User: The target is Neurospora crassa multifunctional methyltransferase subunit Trm112: MKVMTLNFLTCAVKNCKSSNDSFPLHPKEAELAKDDIEINPQLLINVLPRIDWAALRTTSTELGFPTLPEQPPSPEDLQSDEALLKELHELLMETQMMEGKLVCGHCGHEYAVKNGVANFLLPSHLV

The starting binder is a nanobody: QVQLVESGGGLVQPGGSLRLSCAASGRTSSLSFFALLAWFRQAPGQGLEAVATIETADGSTYYADSVKGRFTISRDNSKNTLYLQMNSLRAEDTAVYYCAAIGLPSDDYAYWGQGTLVTVSS

Computed backbone of the complex, before any changes:
Amino acid sequence: MKVMTLNFLTCAVKNCKSSNDSFPLHPKEAELAKDDIEINPQLLINVLPRIDWAALRTTSTELGFPTLPEQPPSPEDLQSDEALLKELHELLMETQMMEGKLVCGHCGHEYAVKNGVANFLLPSHLV
Amino acid sequence: QVQLVESGGGLVQPGGSLRLSCAASGRTSSLSFFALLAWFRQAPGQGLEAVATIETADGSTYYADSVKGRFTISRDNSKNTLYLQMNSLRAEDTAVYYCAAIGLPSDDYAYWGQGTLVTVSS
């Protein structure tokens, strides 16, 4: 599962949806893999407005990456700054969580990740 | 809102094949707007298992070890439909299969279908 995908995942527990702490999910015990993926600048430019930058800064730091700038780059910045584009491509597209768990900051529920598959299903008594 | 409807379940012999479909309907909402599309299953007396996922950004696919090499997740954006091709079916694959569309930060919804039953029996 790509680091980018973590930016779109919230806790599935019904009572967590009203809490700001239900997003982002926090990676714990993560085993990362890097895949060589051909850079697609247009894909990154299109996805950038959908990224919650504060959540990305939080999760990327928890995964052991250098702290991202406080302000998100613009799509124009990605078009003009090759080094920035490459760094975001490596983080968002080429970095994958293969093993570990995603933990809700509100309720503490743990979503297992195995072979890059996140188990987003809750036991029936929690939904 | 999006409504997901599974189809293609049924009774099949061991070693057989089925293709499950999950059509999105209702107000026009593209499955490509979700971060993750998935198939889950629940066998009798078991918890739910994530079977296969596809990341919509680049089409990357991931499979549970129990189905890897036998099942294939795919989608057809022109039909707004998710598929699960199931080959070399085993008795252990008997379950209710659910499709899911997961992950928009501004819309905390995961959408689930009602499920389709697959029975593998001789």

Where does it sit?

Expert: All structures and outcomes here are computed, and nothing is measured. Numbering is sequential along each chain, not an antibody scheme.

The binder's CDR2 meets the target's N-terminus. Glu55 hydrogen-bonds to target Thr5 and the Lys2 backbone, while Asp58 and Ser60 also engage that lysine. Binder Tyr62 lies against target Met1 and Gly116, Ala35 of CDR1 touches target Phe8, and the framework reaches target Asn115, Phe120 and Leu121.

User: What does E55S/D108S do?

Expert: Predicted affinity falls far below the start, and no reliable pose emerges. Serine may be too short for Glu55's hydrogen bonds, whereas binder Asp108 only grazes target Lys17 to begin with.

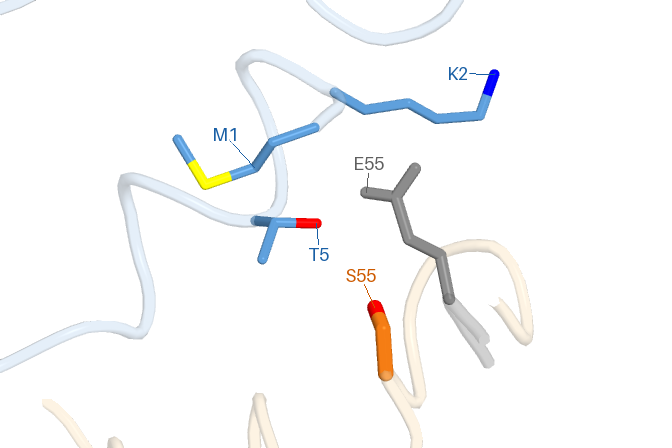
E55S near target Met1, Lys2 and Thr5, with the old side chain gray, the new one orange and target residues blue. These views use one predicted model apiece and draw its polar contacts as dashes; the description keeps to bonds found in a majority of the models.

User: And E55A/P105F/A110S?

Expert: This mutant is far inferior by the score, with its placement uncertain. Binder Pro105 and Ala110 have little contact to lose, so suspicion falls on removing the glutamate, though the bulky phenylalanine could contribute.

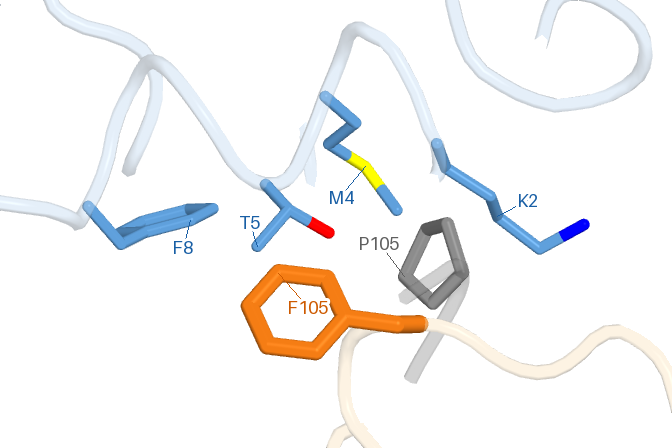
P105F, with the old binder overlaid on the new pose, and target Met4, Thr5 and Phe8.

User: What about A35L/S60D?

Expert: Predicted affinity is much lower, with no dependable structure. Leucine may crowd target Phe8, which Ala35 already touches, or a further carboxylate may disturb the bonding around target Lys2.

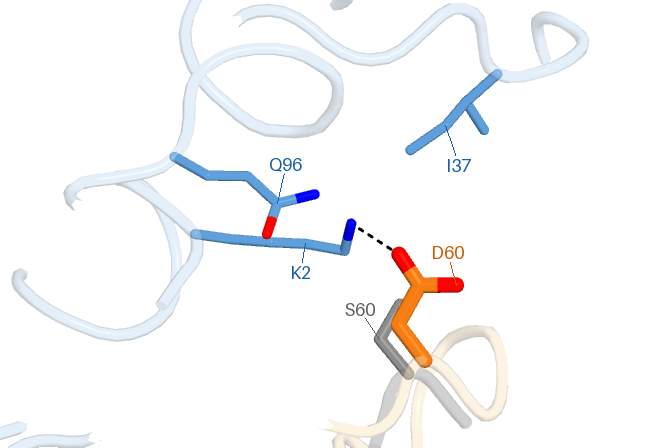
S60D with target Lys2, Ile37 and Gln96.

User: How does E55S/A57S fare?

Expert: Predicted affinity falls sharply, and the pose is unresolved. Binder Ala57 only brushes target Met4 and Leu43, making the loss of Glu55 the likelier cause.

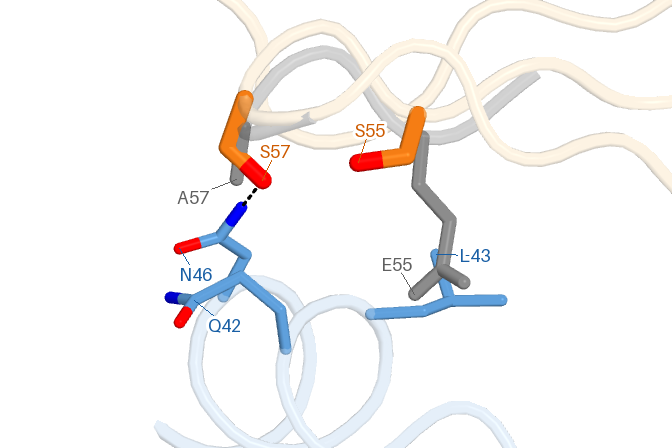
E55S/A57S in overlay, with target Gln42, Leu43 and Asn46.

User: And E55A/A57L?

Expert: It is far inferior by the score and cannot be placed reliably. Alanine's side chain cannot hydrogen-bond to target Lys2 or Thr5, and leucine evidently fails to compensate.

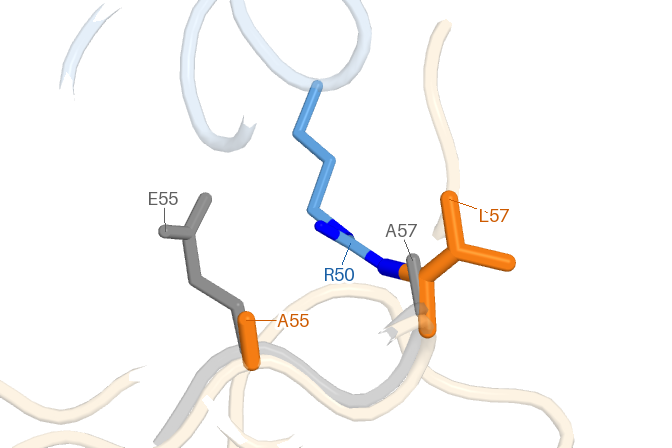
E55A/A57L in overlay, with target Arg50.

User: What happens with T53F/L104Y?

Expert: Predicted affinity rises greatly, and this mutant becomes the incumbent, the base for subsequent substitutions. Both old side chains hardly reach the target. Now Phe53 rests on target Met1 and Val117, and Tyr104 in CDR3 on target Phe8, Val47 and Arg50. The rings plausibly bury more nonpolar surface, though neither earns separate credit.

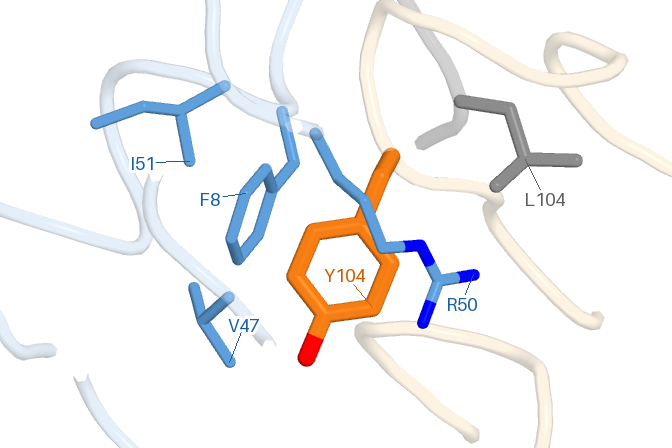
L104Y with target Phe8, Val47, Arg50 and Ile51.

User: How about L36S/A57L?

Expert: Predicted affinity is far lower than the incumbent's, without a trustworthy pose. Binder Leu36 skims target Thr5 and Leu9, and Ala57 now touches target Leu43. Serine may leave a nonpolar gap, or leucine may fit poorly at 57.

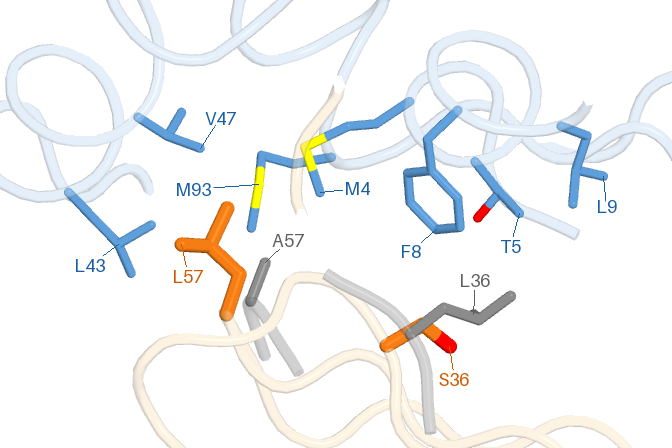
L36S/A57L with target Thr5, Leu9 and Leu43.

User: And L36I/A57I/A110L?

Expert: It is slightly superior by the score and becomes the incumbent. Ile36 settles against target Thr5 and Phe8, while Ile57 reaches beyond target Leu43 to Met4, Val47 and Met93, a greasy patch that should suit it. Leu110 merely grazes target Leu121.

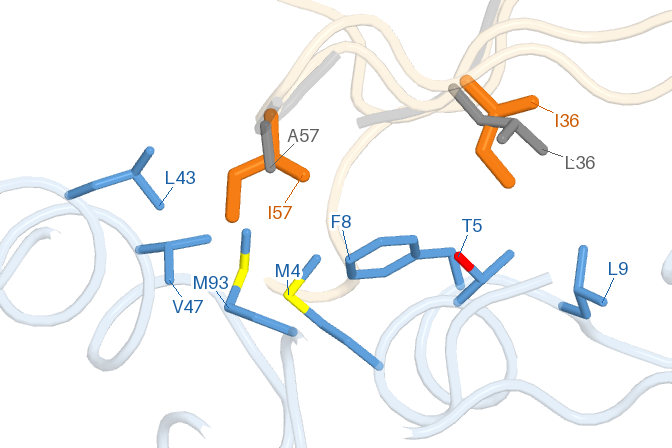
L36I/A57I with target Met4, Thr5, Phe8 and Leu43.

User: What does E55T/Y62H/P105R give?

Expert: Predicted affinity falls. Thr55 loses the hydrogen bonds to target Lys2 and Thr5, and His62 touches target Lys2 but gives up tyrosine's bond to target Gln96. Arg105 gains a salt bridge with target Asp52, apparently too little in exchange.

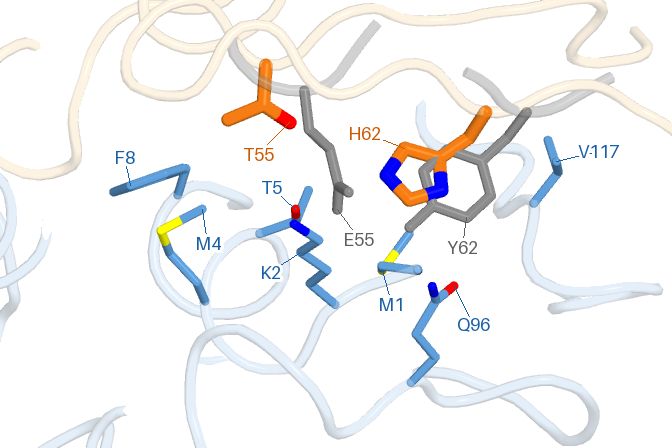
E55T/Y62H with target Met1, Lys2, Thr5 and Gln96.

User: What about F53T/Y104T/D108P?

Expert: Predicted affinity is higher, making this the incumbent. The threonines make only glancing contact in place of the rings, while Pro108 meets target Lys17, where aspartate has no steady partner. The pose shifts, bringing binder Glu55 against target Met1 and Thr5, and binder Ile36 against target Leu9. Proline may stiffen CDR3 favorably, but the contacts do not clearly explain why both rings can go.

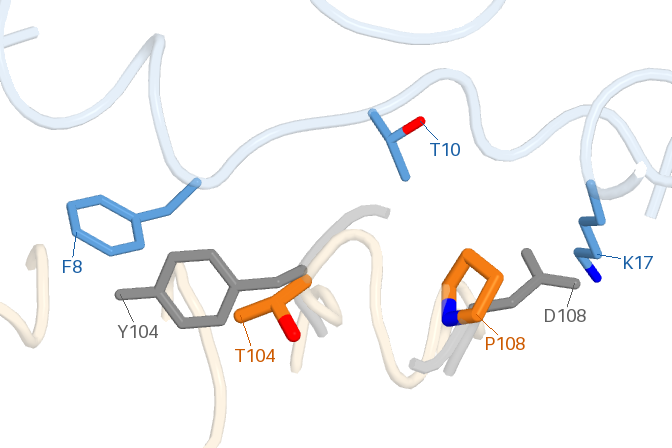
Y104T/D108P in overlay, with target Phe8, Thr10 and Lys17.

User: And I102M/P105I?

Expert: Predicted affinity is essentially unchanged, so the incumbent stays. Met102 keeps target Phe120 and adds Ala12. Ile105 keeps proline's neighbors and adds a backbone hydrogen bond with target Phe8. Contacts lost by binder Ala35 and Trp112 may offset these gains.

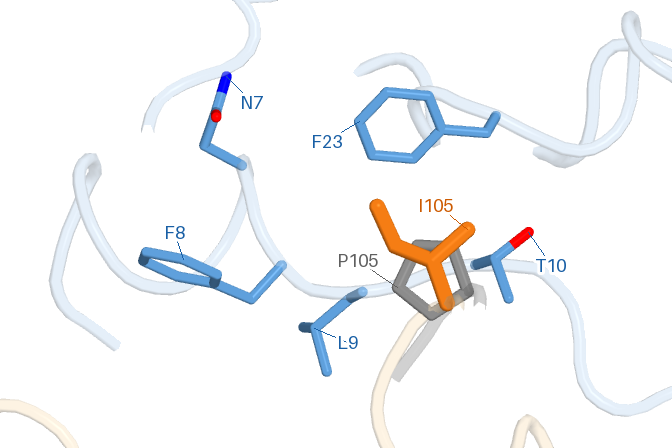
P105I with target Phe8, Thr10 and Phe23.

User: How does E55Q/Y62L/P105W do?

Expert: It is far inferior by the score. The binder adopts a different pose, with Gln55 bonding to the backbone of target Gly116 and Ala118 instead of to Lys2 and Thr5. Leu62 loses target Gln96, and Trp105 leaves target Thr10 and Phe23 for the region around Arg50. These new contacts seem poor replacements.

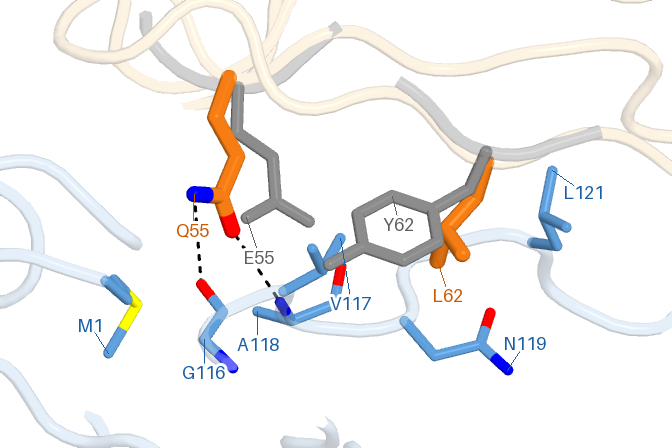
E55Q/Y62L in overlay, with target Met1, Gly116, Val117 and Ala118.

User: What of I36L/Y62D/L110V?

Expert: The score is about level, and the incumbent is kept. Leu36 sits more loosely than isoleucine, and Val110 trades target Leu122 for Phe120. Asp62 loses target Gln96 but bonds to the Met1 backbone and stays against Gly116 and Val117, suggesting that a ring is dispensable here.

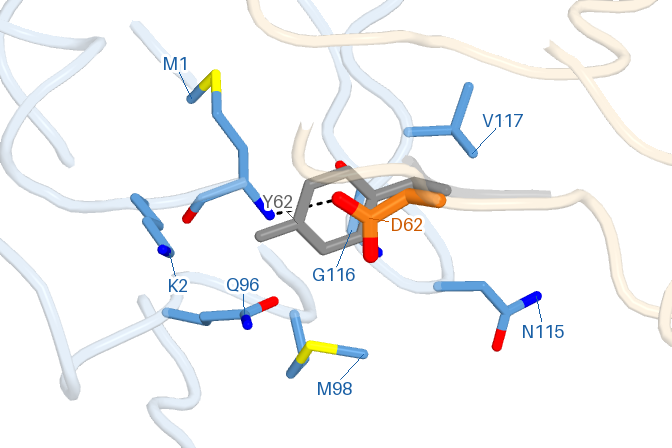
Y62D with target Met1, Gln96, Gly116 and Val117.

User: And E55M/Y62E?

Expert: Predicted affinity falls steeply, leaving no credible pose. Methionine has length but no carboxylate for target Lys2 and Thr5. Since binder position 62 can accept aspartate, the substitution at 55 looks more responsible.

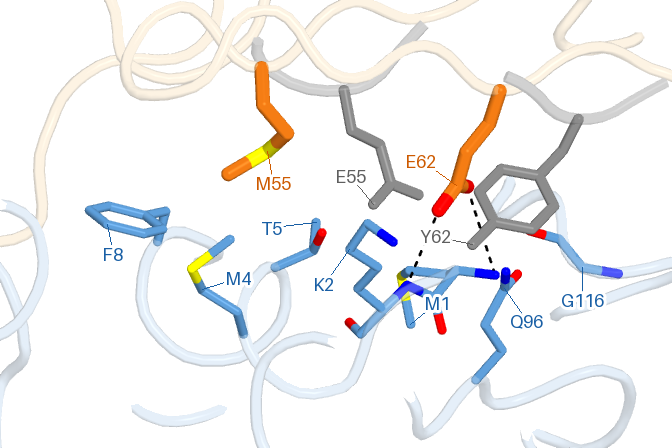
E55M/Y62E with target Met1, Lys2, Thr5 and Gln96.

User: What happens with E55A/T104L/P108E?

Expert: Predicted affinity is much lower, and the arrangement is uncertain. The mutant removes both Glu55's bonding group and the proline resting on target Lys17, and either loss could matter. Binder Thr104 has little contact to forfeit.

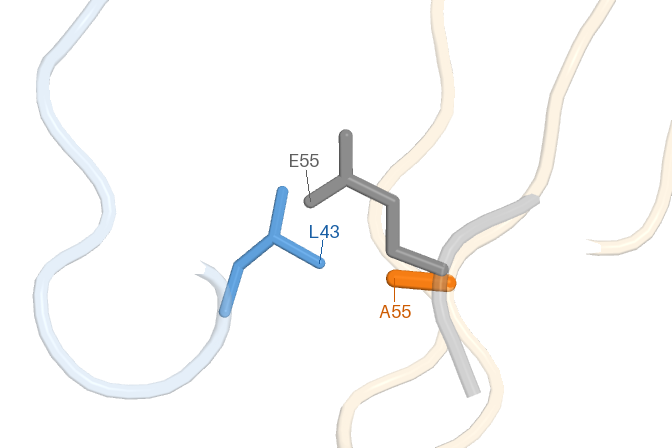
E55A in overlay, with target Leu43.

User: How about E55V/I102L/P108D?

Expert: By the score it is far inferior, with no settled pose. Valine cannot reproduce glutamate's hydrogen bonds, and the other substitutions may disturb packing against target Phe120 and Lys17.

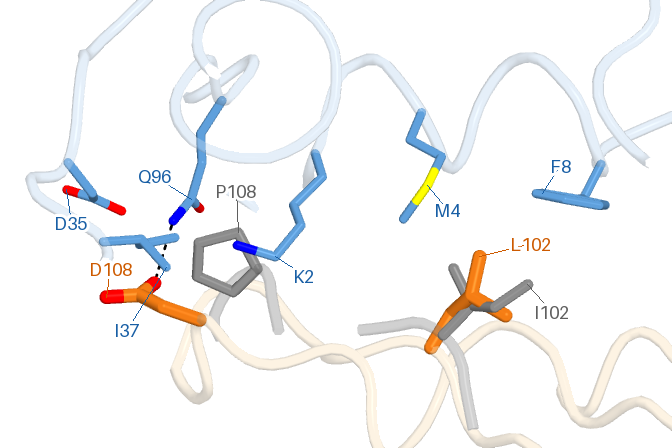
I102L/P108D in overlay, with target Lys2, Met4 and Phe8.

User: And E55Q/S60Y?

Expert: Predicted affinity falls a long way, and the binder has no reliable placement. Glutamine keeps glutamate's size but lacks its charge, while tyrosine may be too large where Ser60 bonds to target Lys2.

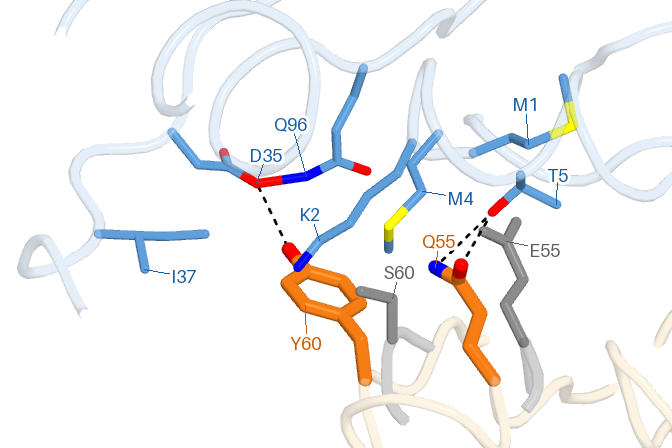
E55Q/S60Y with target Met1, Lys2 and Thr5.

User: Which design is best overall?

Expert: The incumbent, carrying L36I/A57I/L104T/D108P/A110L, with position 53 back at threonine. Its predicted affinity is far higher than the start's, and its interface is modelled with confidence.

Its sequence is: QVQLVESGGGLVQPGGSLRLSCAASGRTSSLSFFAILAWFRQAPGQGLEAVATIETIDGSTYYADSVKGRFTISRDNSKNTLYLQMNSLRAEDTAVYYCAAIGTPSDPYLYWGQGTLVTVSS

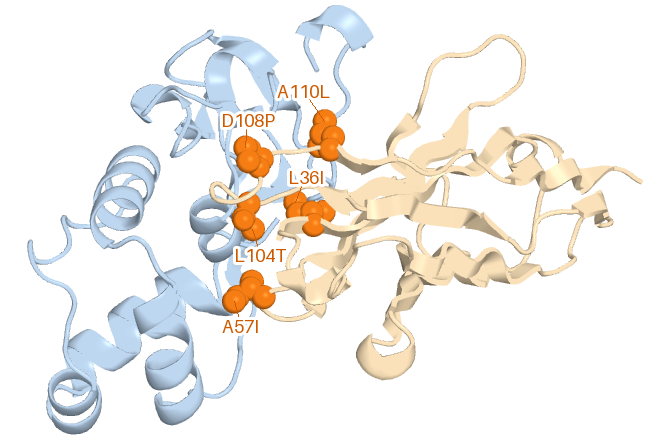
The final complex, with the target pale blue, the binder pale orange and side chains that differ from the start as orange spheres.

User: What does this target want from a binder?

Expert: Above all, the predictions favor glutamate at binder position 55, hydrogen-bonding to target Thr5 and the Lys2 backbone, with acidic Asp58 and small, polar Ser60 also holding that lysine. Every mutant replacing Glu55 is inferior by the score, although none changes it alone.

Around this polar center they favor nonpolar side chains: Ile36 against target Thr5 and Leu9, and Ile57 against target Met4, Phe8 and Val47. In CDR3, Ile102 covers target Phe120, Pro105 meets target Phe8, Thr10 and Phe23, and Pro108 rests on target Lys17. The gains come from grouped substitutions, so individual credit is uncertain.

Binder positions 62, 102, 105 and 110 tolerate some variation, and the pair of rings at 53 and 104 helps in one setting without being required. The predictions argue against shortening or neutralizing Glu55 and, more tentatively, against enlarging Ala35 or Ser60 or placing a small polar side chain at 36.